The surface covered by this binder was a largely helical patch on a PhoU domain-containing protein from Thioclava dalianensis. Acidic side chains dotted a stretch of nonpolar ones, with a tryptophan and a short loop at one end. Every structure and binding effect described here was computed, not measured.

The target: MVLYAELGERGAERVISLAMEDLAETLVGIETAAACGDRAQLTERLSHMEDLADQVGLTSMVVVARDLLNCIASGDGTAQAAVLARLMRVADRSLTEVWDLGDLRL

The starting 90-residue minibinder: SKELIEAAKELKSEISTLMDIYKALLRDLKREYREAMKNPEDEENAEEIEILKGDIHDVAVVLADLLMAKARVKIFIAAEEAALEAEENN

Modelled complex:
């Protein structure tokens, strides 16, 4: 990633830390939007999360976010609830992996 | 209320402090892990590697939980500040 070459190591760590905070806040926003039935906010926040997860290499989160967007588009409320629960479990695992030995980034 | 917002901001600061402590511990654990991995066939290093893997995973779990807790507090603060501003603009 060109990020290290342009910002130096300390700058890259700050950007990654901010991306992780943004990801966590986006996840909370997704939970809130789903609970409130705010379809527009749910879609917007899922699209944002897909972009963030892709940038940091959290492939499992990208896949589940896309699955959830498809459930919303099809109007299948039961599938939406199941896939949202899966997103939250995958997110917990993915966030843990960022700090674990199995770094998703090289 | 203003008092609730200030208490939530203090909680956010405490979570950040805990995260810094656990991040420092994680760096120390990973340094020890990398040292032991230089000679993984050594019996003492092999035992230490397994202990360190467990400790690193445990700290990573705590950090993920703290990150989410911090996010929830930040969103709560933003919502309460917005509600207070709306009341003052009536």
């Amino acid at each position: 990633m060109v990020l290290y070459a342009e910002l130096g190591e300390r700058g890259a760590e700050r950007v990654i830390s901010l991306a992780m905070e943004d990801l966590a806040e986006t996840l909370v926003g997704i939970e809130t939007a789903a609970a409130c039935g705010d379809r527009a906010q749910l879609t917007e926040r899922l699209s944002h999360m897909e972009d963030l997860a892709d940038q940091v290499g959290l492939t499992s989160m990208v896949v589940v976010a896309r699955d959830l967007l498809n459930c919303i588009a099809s109007g299948d409320g039961t599938a939406q609830a199941a896939v949202l629960a899966r997103l939250m479990r995958v997110a917990d695992r993915s966030l843990t992996e960022v700090w674990d030995l199995g770094d998703l980034r090289l | 209320s203003k008092e609730l917002i200030e208490a939530a901001k203090e909680l956010k600061s405490e979570i950040s402090t805990l995260m810094d402590i656990y991040k420092a511990l994680l760096r120390d654990l990973k340094r020890e892990y990398r040292e032991a991995m230089k000679n993984p066939e050594d019996e003492e290093n092999a035992e230490e590697i397994e202990i360190l893997k467990g400790d690193i995973h445990d700290v990573a779990v705590v950090l993920a939980d703290l990150l989410m807790a911090k996010a929830r507090v930040k969103i709560f603060i933003a919502a309460e500040e917005a509600a207070l501003e709306a009341e003052e603009n009536n």

The binder's second helix ran across the target from D100 and L101, past L95 and A24, to E25 and V28. Its first helix met the target's W99 and L101. Each round mutated the current lead, initially this starting design, and was judged against it.

## Round 1: L26Y/Y33F/K53W

With L26Y/Y33F/K53W, the modelled interface deteriorated. Y26 still lay against the target's W99 and added a hydrogen bond to its backbone, but the binder's K30 lost its own bond there. Neither F33 nor W53 kept its predecessor's contact with target L101, suggesting a looser hold on the loop.

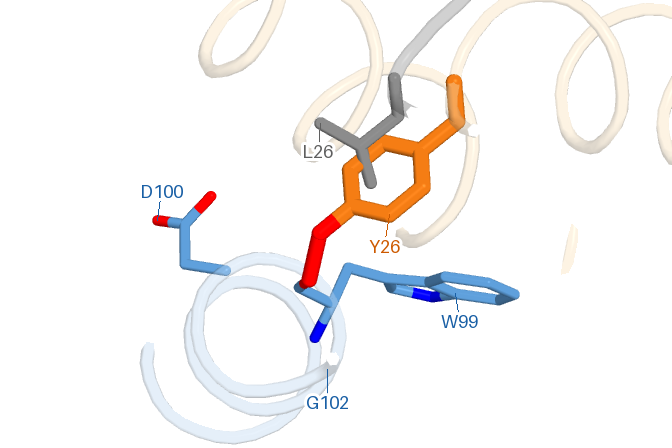
L26Y near target W99, D100 and G102, with the old side chain gray, the new one orange and the target's residues blue. In every panel, a dashed line is a polar contact in that particular model; a bond that most other predictions lack is treated as absent in the text.

## Round 2: L26R/K53Y/A71V

L26R/K53Y/A71V made the modelled interface deteriorate sharply. R26 also bonded to the target's W99 backbone while the binder's K30 let go. V71 extended to target V28, but the binder's L67 came off L95 and W99, so the added bulk may have lifted the second helix.

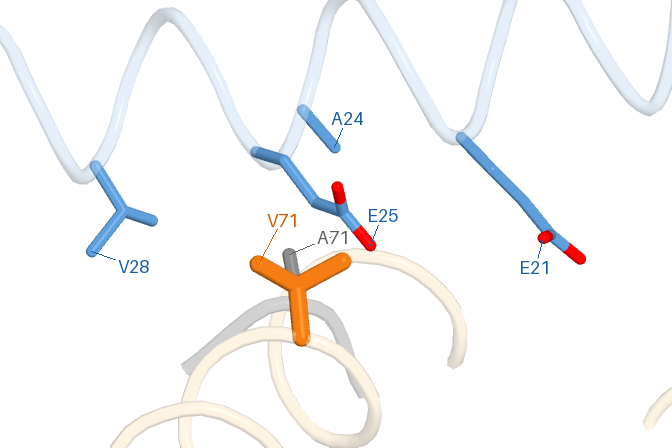
A71V beside target E21, A24, E25 and V28.

## Round 3: A64M/A71D/R72L

A steep deterioration of the modelled interface followed A64M/A71D/R72L, and no reliable binding pose emerged. Plausibly, aspartate at 71 was repelled by the target's E25, while leucine could not replace R72's salt bridge to target E31.

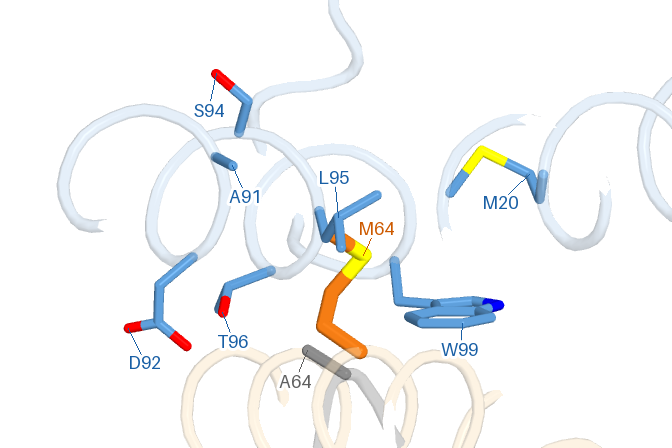
A64M near target L95, T96 and W99, with the variant laid onto the earlier design's pose.

## Round 4: A60Y/D65K/L67K

Under A60Y/D65K/L67K, the modelled interface deteriorated badly, again without a trustworthy pose. Removing the like charge near the target's D92 looked reasonable on paper. However, the binder's L67 had nestled among target M20, A24, L95 and W99, where burying a lysine's charge would probably be costly.

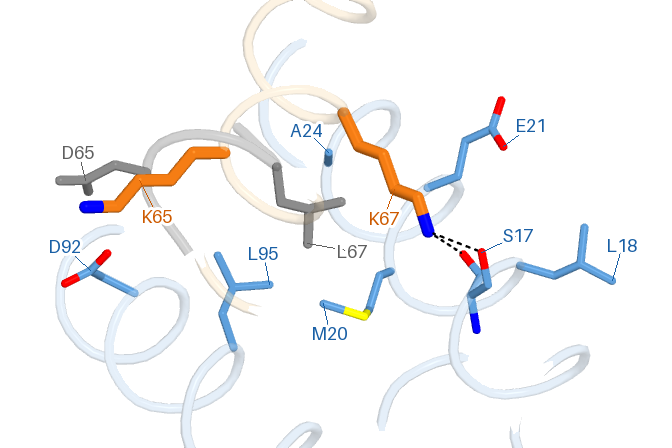
L67K and D65K with target M20, E21, A24, D92 and L95.

## Round 5: L26F/A71Y

The modelled interface deteriorated with L26F/A71Y. F26 stayed on the target's W99, and Y71 gained a hydrogen bond to target E21. Farther along, the binder's Y33 and I56 left L101 and its A60 left T96, so local gains may have cost the overall fit.

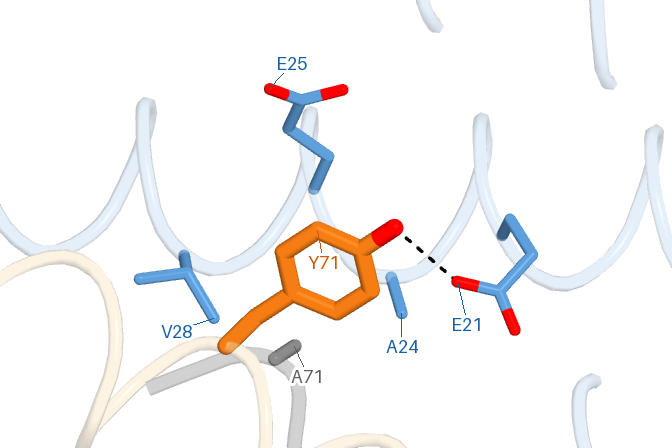
A71Y among target E21, A24, E25 and V28.

## Round 6: A64M/L67A/I75V

A64M/L67A/I75V also caused the modelled interface to deteriorate. Alanine at 67 only grazed the target's A24, probably leaving leucine's space underfilled. M64 kept target L95 but not T96, and the shorter V75 kept V28 but not E25.

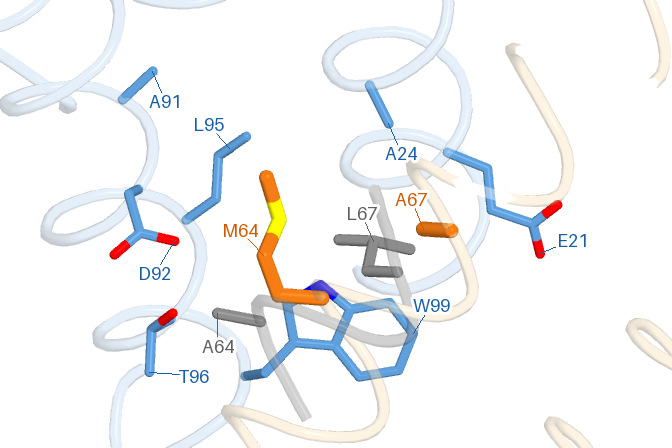
L67A and A64M facing target A24, L95, T96 and W99.

## Round 7: Y33L/H57L/L67I

Y33L/H57L/L67I left the modelled interface essentially unchanged, and the current lead stayed. I67 retained the target's M20, E21 and A24, while L33 lost L101 and L57 gave up the hydrogen bond to D100. Either those contacts were dispensable or gains offset them, such as a new salt bridge from binder R27 to target E13.

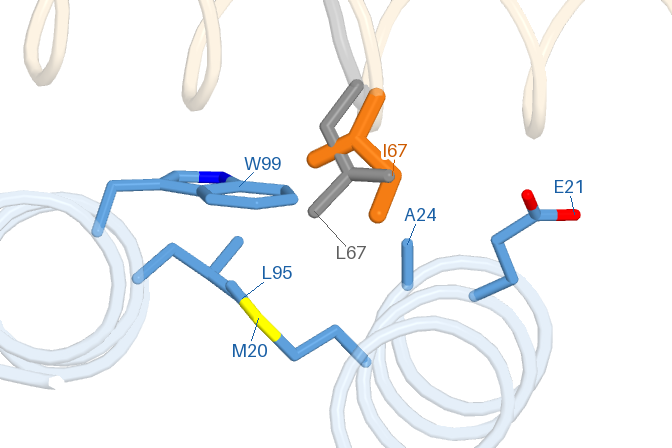
L67I with target M20, E21, A24, L95 and W99.

## Round 8: A60Y/A64Y

After A60Y/A64Y, the modelled interface deteriorated severely. Both tyrosines found target partners, Y60 reaching L104 and Y64 reaching D92, but the binder's L26, K30 and Y33 lost their hold on W99 and L101. Large rings in place of close-fitting alanines likely propped the proteins apart.

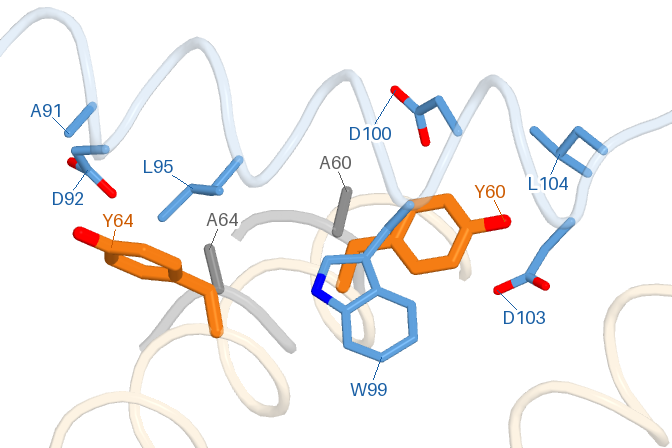
A60Y and A64Y against target D92, L95, W99, D100 and L104.

## Round 9: L26M/H57F/R72A

L26M/H57F/R72A brought a large deterioration in the modelled interface. All three new side chains merely brushed the target, and the hydrogen bond from 57 to target D100 and the salt bridge from 72 to target E31 vanished. Since round 7 had tolerated losing the former, the salt bridge was perhaps the greater loss.

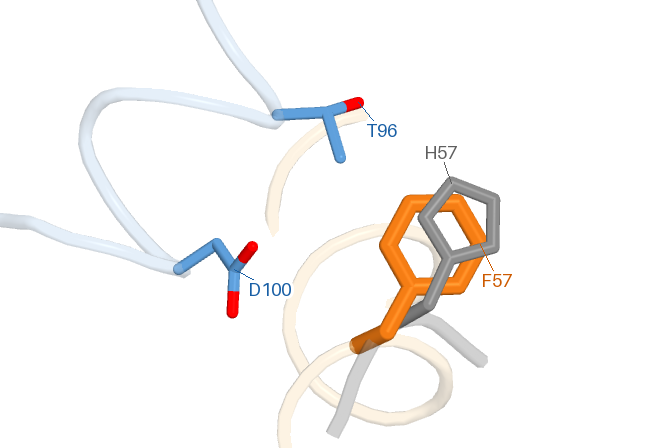
H57F beside target T96 and D100.

## Round 10: L63Y/L67K

With L63Y/L67K, the modelled interface deteriorated drastically, and the binder could not be placed with confidence. Both leucines had rested on the target's W99. The resemblance to round 4 cast suspicion on lysine at 67, although it was never tested alone.

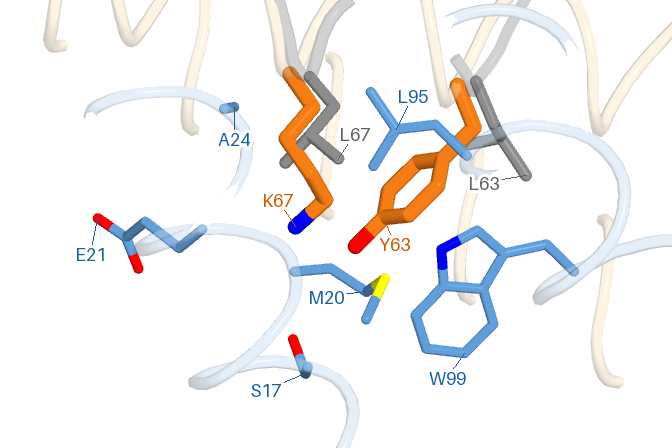
L67K and L63Y near target M20, A24, L95 and W99.

## Round 11: I56W/L67W

The modelled interface deteriorated heavily under I56W/L67W. W67 reached the target's V98 but abandoned E21 and A24. W56 bonded to the target's W99 backbone, while the binder's K30 lost that bond and its A60 lost D100. The two large rings may have crowded the site.

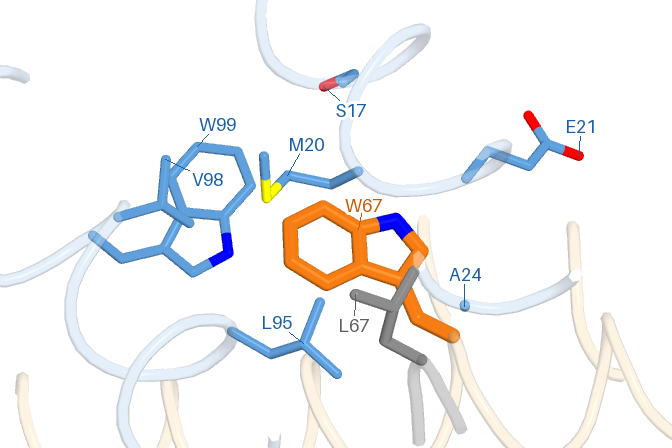
L67W among target M20, A24, L95, V98 and W99.

## Round 12: L26V/L67W

L26V/L67W led the modelled interface to deteriorate, though less than in round 11. W67 made the same exchange of target partners, and the shorter V26 hardly reached the target's W99. Tryptophan again seemed a poor match for leucine's space.

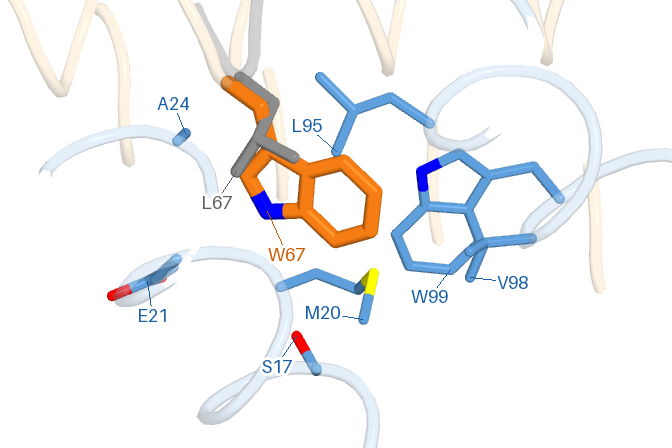
L67W with target M20, E21, L95, V98 and W99.

## Round 13: L26K/K53R/A71L

For L26K/K53R/A71L, the modelled interface deteriorated greatly, leaving no dependable pose. Leucine may have been too big for the spot where the binder's A71 met target A24 and E25, but there were no contacts to check that against.

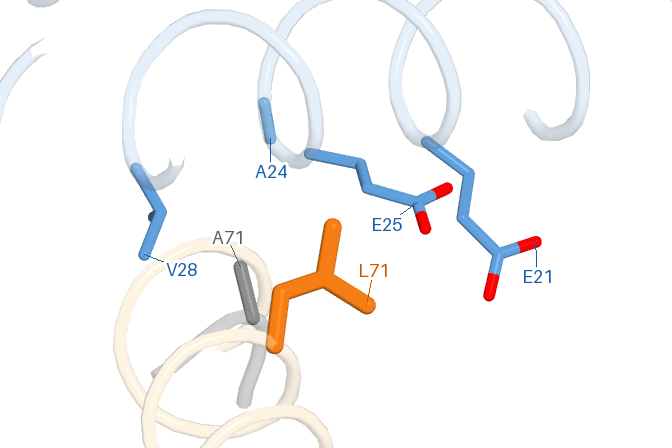
A71L next to target E21, A24, E25 and V28.

## Round 14: L26F/A60S/L63M

L26F/A60S/L63M produced a deterioration in the modelled interface. All three positions still touched the target's W99, and S60 exchanged packing on T96 and D100 for a hydrogen bond to D100. The binder's K30, Y33 and I56 lost contacts with W99 or L101, possibly outweighing that gain.

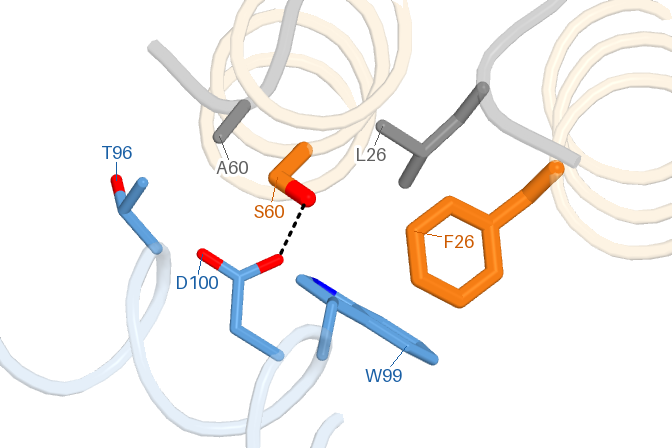
A60S and L26F around target T96, W99 and D100.

## Round 15: K30I/Y33L

The modelled interface deteriorated after K30I/Y33L. Isoleucine's side chain cannot donate a hydrogen bond, so I30 lost the link to the target's W99 backbone and leaned on D103 instead. L33 missed target L101, but round 7 had tolerated that, making K30I the likelier cause.

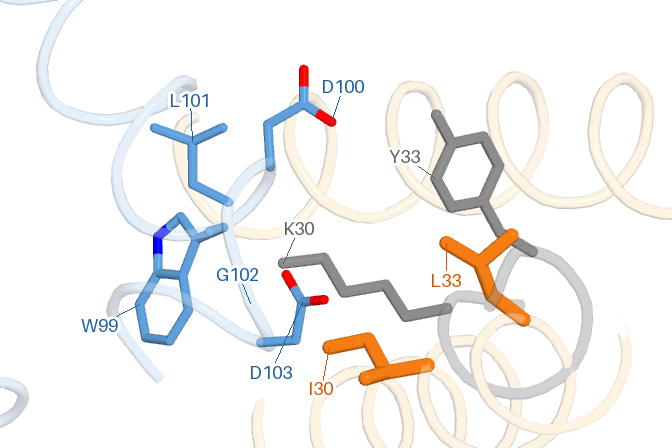
K30I and Y33L along target W99 to D103.

## Round 16: L67F/A71K

With L67F/A71K came another deterioration of the modelled interface. F67 kept most of leucine's target partners, though not W99. K71 formed a salt bridge with target E21, but the binder's K70 lost its bridge to E21 and K74 its bridge to E25. The new lysine apparently competed with its neighbours.

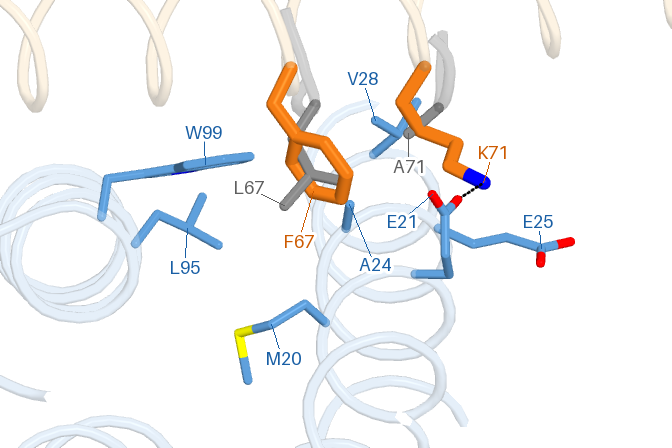
L67F and A71K facing target M20, E21, A24, E25 and L95.

## Round 17: L67V/A71G/A78K

L67V/A71G/A78K improved the modelled interface and became the current lead. V67 held the target's M20, E21, A24 and L95, while G71 made only faint contact with E25 and V28. K78 formed a salt bridge to target E25 from a position that had lacked any steady contact. Less bulk may have let the helix settle as the lysine tapped the acidic edge, though their contributions could not be separated.

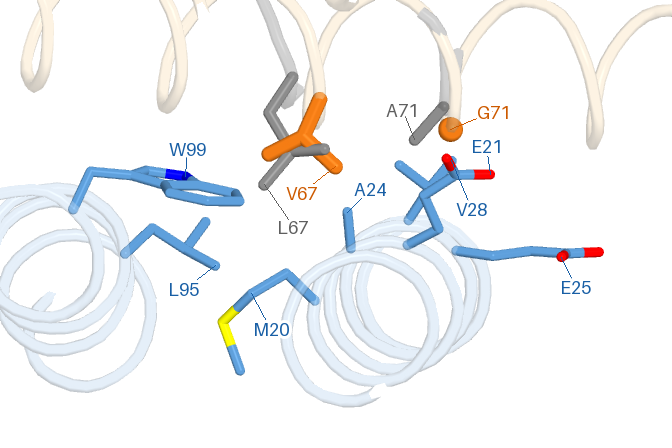
L67V and A71G over target M20, E21, A24, E25, V28 and L95.

## Round 18: L26N/K74E

The modelled interface improved with L26N/K74E, and both mutations were carried forward. N26 replaced packing on the target's W99 with a hydrogen bond to its backbone. Unlike the longer Y26 and R26, it did so with the binder's K30 still bonded there. E74 lost the salt bridge to target E21 and put a like charge near E25, so its contacts did not explain the gain.

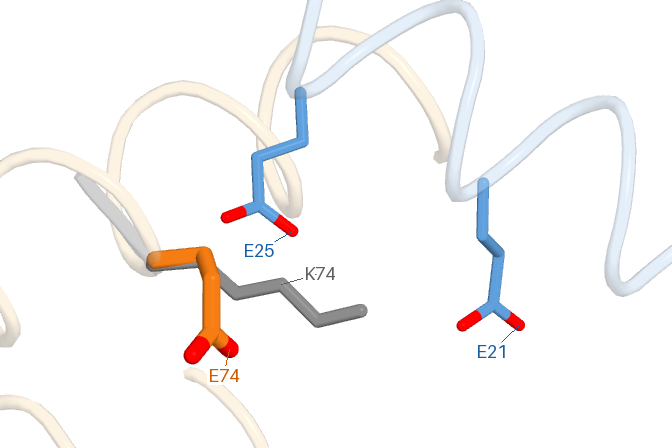
K74E beside target E21 and E25.

## Round 19: R27P/K53E

R27P/K53E made the modelled interface deteriorate dramatically. P27 lost arginine's salt bridge to the target's E13, and the binder's K23 and N26 came away from W99, perhaps because proline disrupted the first helix. E53 met target A82, R86 and R89, which suggested a shifted pose.

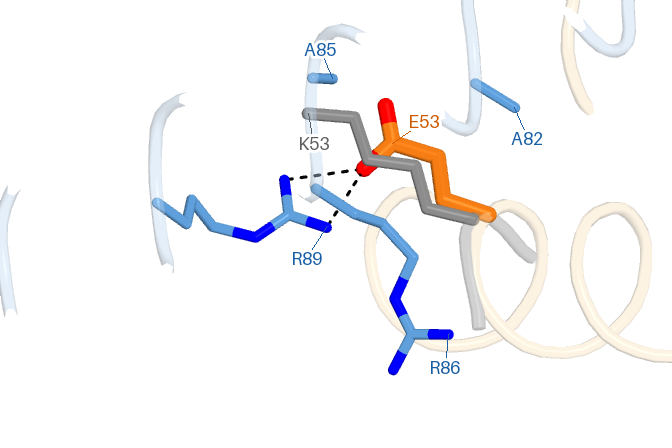
K53E near target A82, A85, R86 and R89, with the old binder laid onto the new pose.

## The final design and its lessons

The best design came from round 18 and carried L26N/L67V/A71G/K74E/A78K. Its interface was confidently predicted and greatly improved over the start.

Its sequence: SKELIEAAKELKSEISTLMDIYKALNRDLKREYREAMKNPEDEENAEEIEILKGDIHDVAVVLADLVMAKGRVEIFIKAEEAALEAEENN

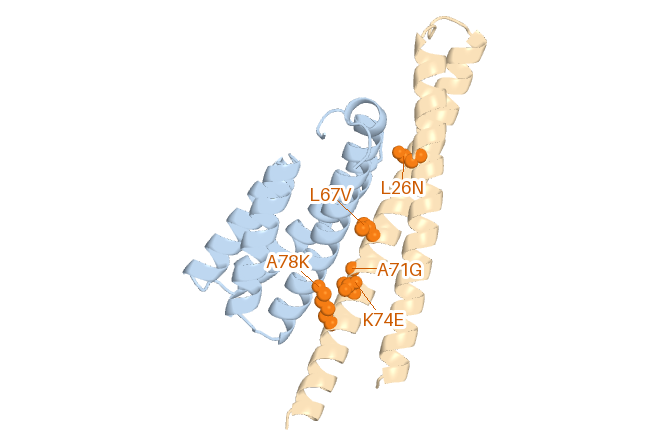
The whole final complex, with the target pale blue, the binder pale orange and side chains that differ from the start shown as orange spheres.

Because mutations always came in groups, preferences at single positions are inferences. Around the target's W99, the predictions favor packing from binder K23 and L63, together with backbone hydrogen bonds from N26 and K30. Nearby, the binder's Y33 and I56 covered target L101, and H57 bonded to D100.

Along the second helix, the predictions favor compact side chains: alanine at 60 and 64, a branched nonpolar residue such as valine at 67, and glycine at 71. The binder's M68 and I75 supplied nonpolar packing against target L27, L95 and V28. Positive charge suited the acidic rim, with binder R27, K70, R72 and K78 pairing with target E13, E21, E31 and E25 respectively, although position 74 accepted glutamate.

The models argue against lysine or large rings at binder position 67, bulk at 60 or 64, anything larger than alanine at 71, removing R72, and proline at 27. They favor preserving the close fit along the whole site, since extra contacts from a bigger side chain repeatedly came with losses elsewhere.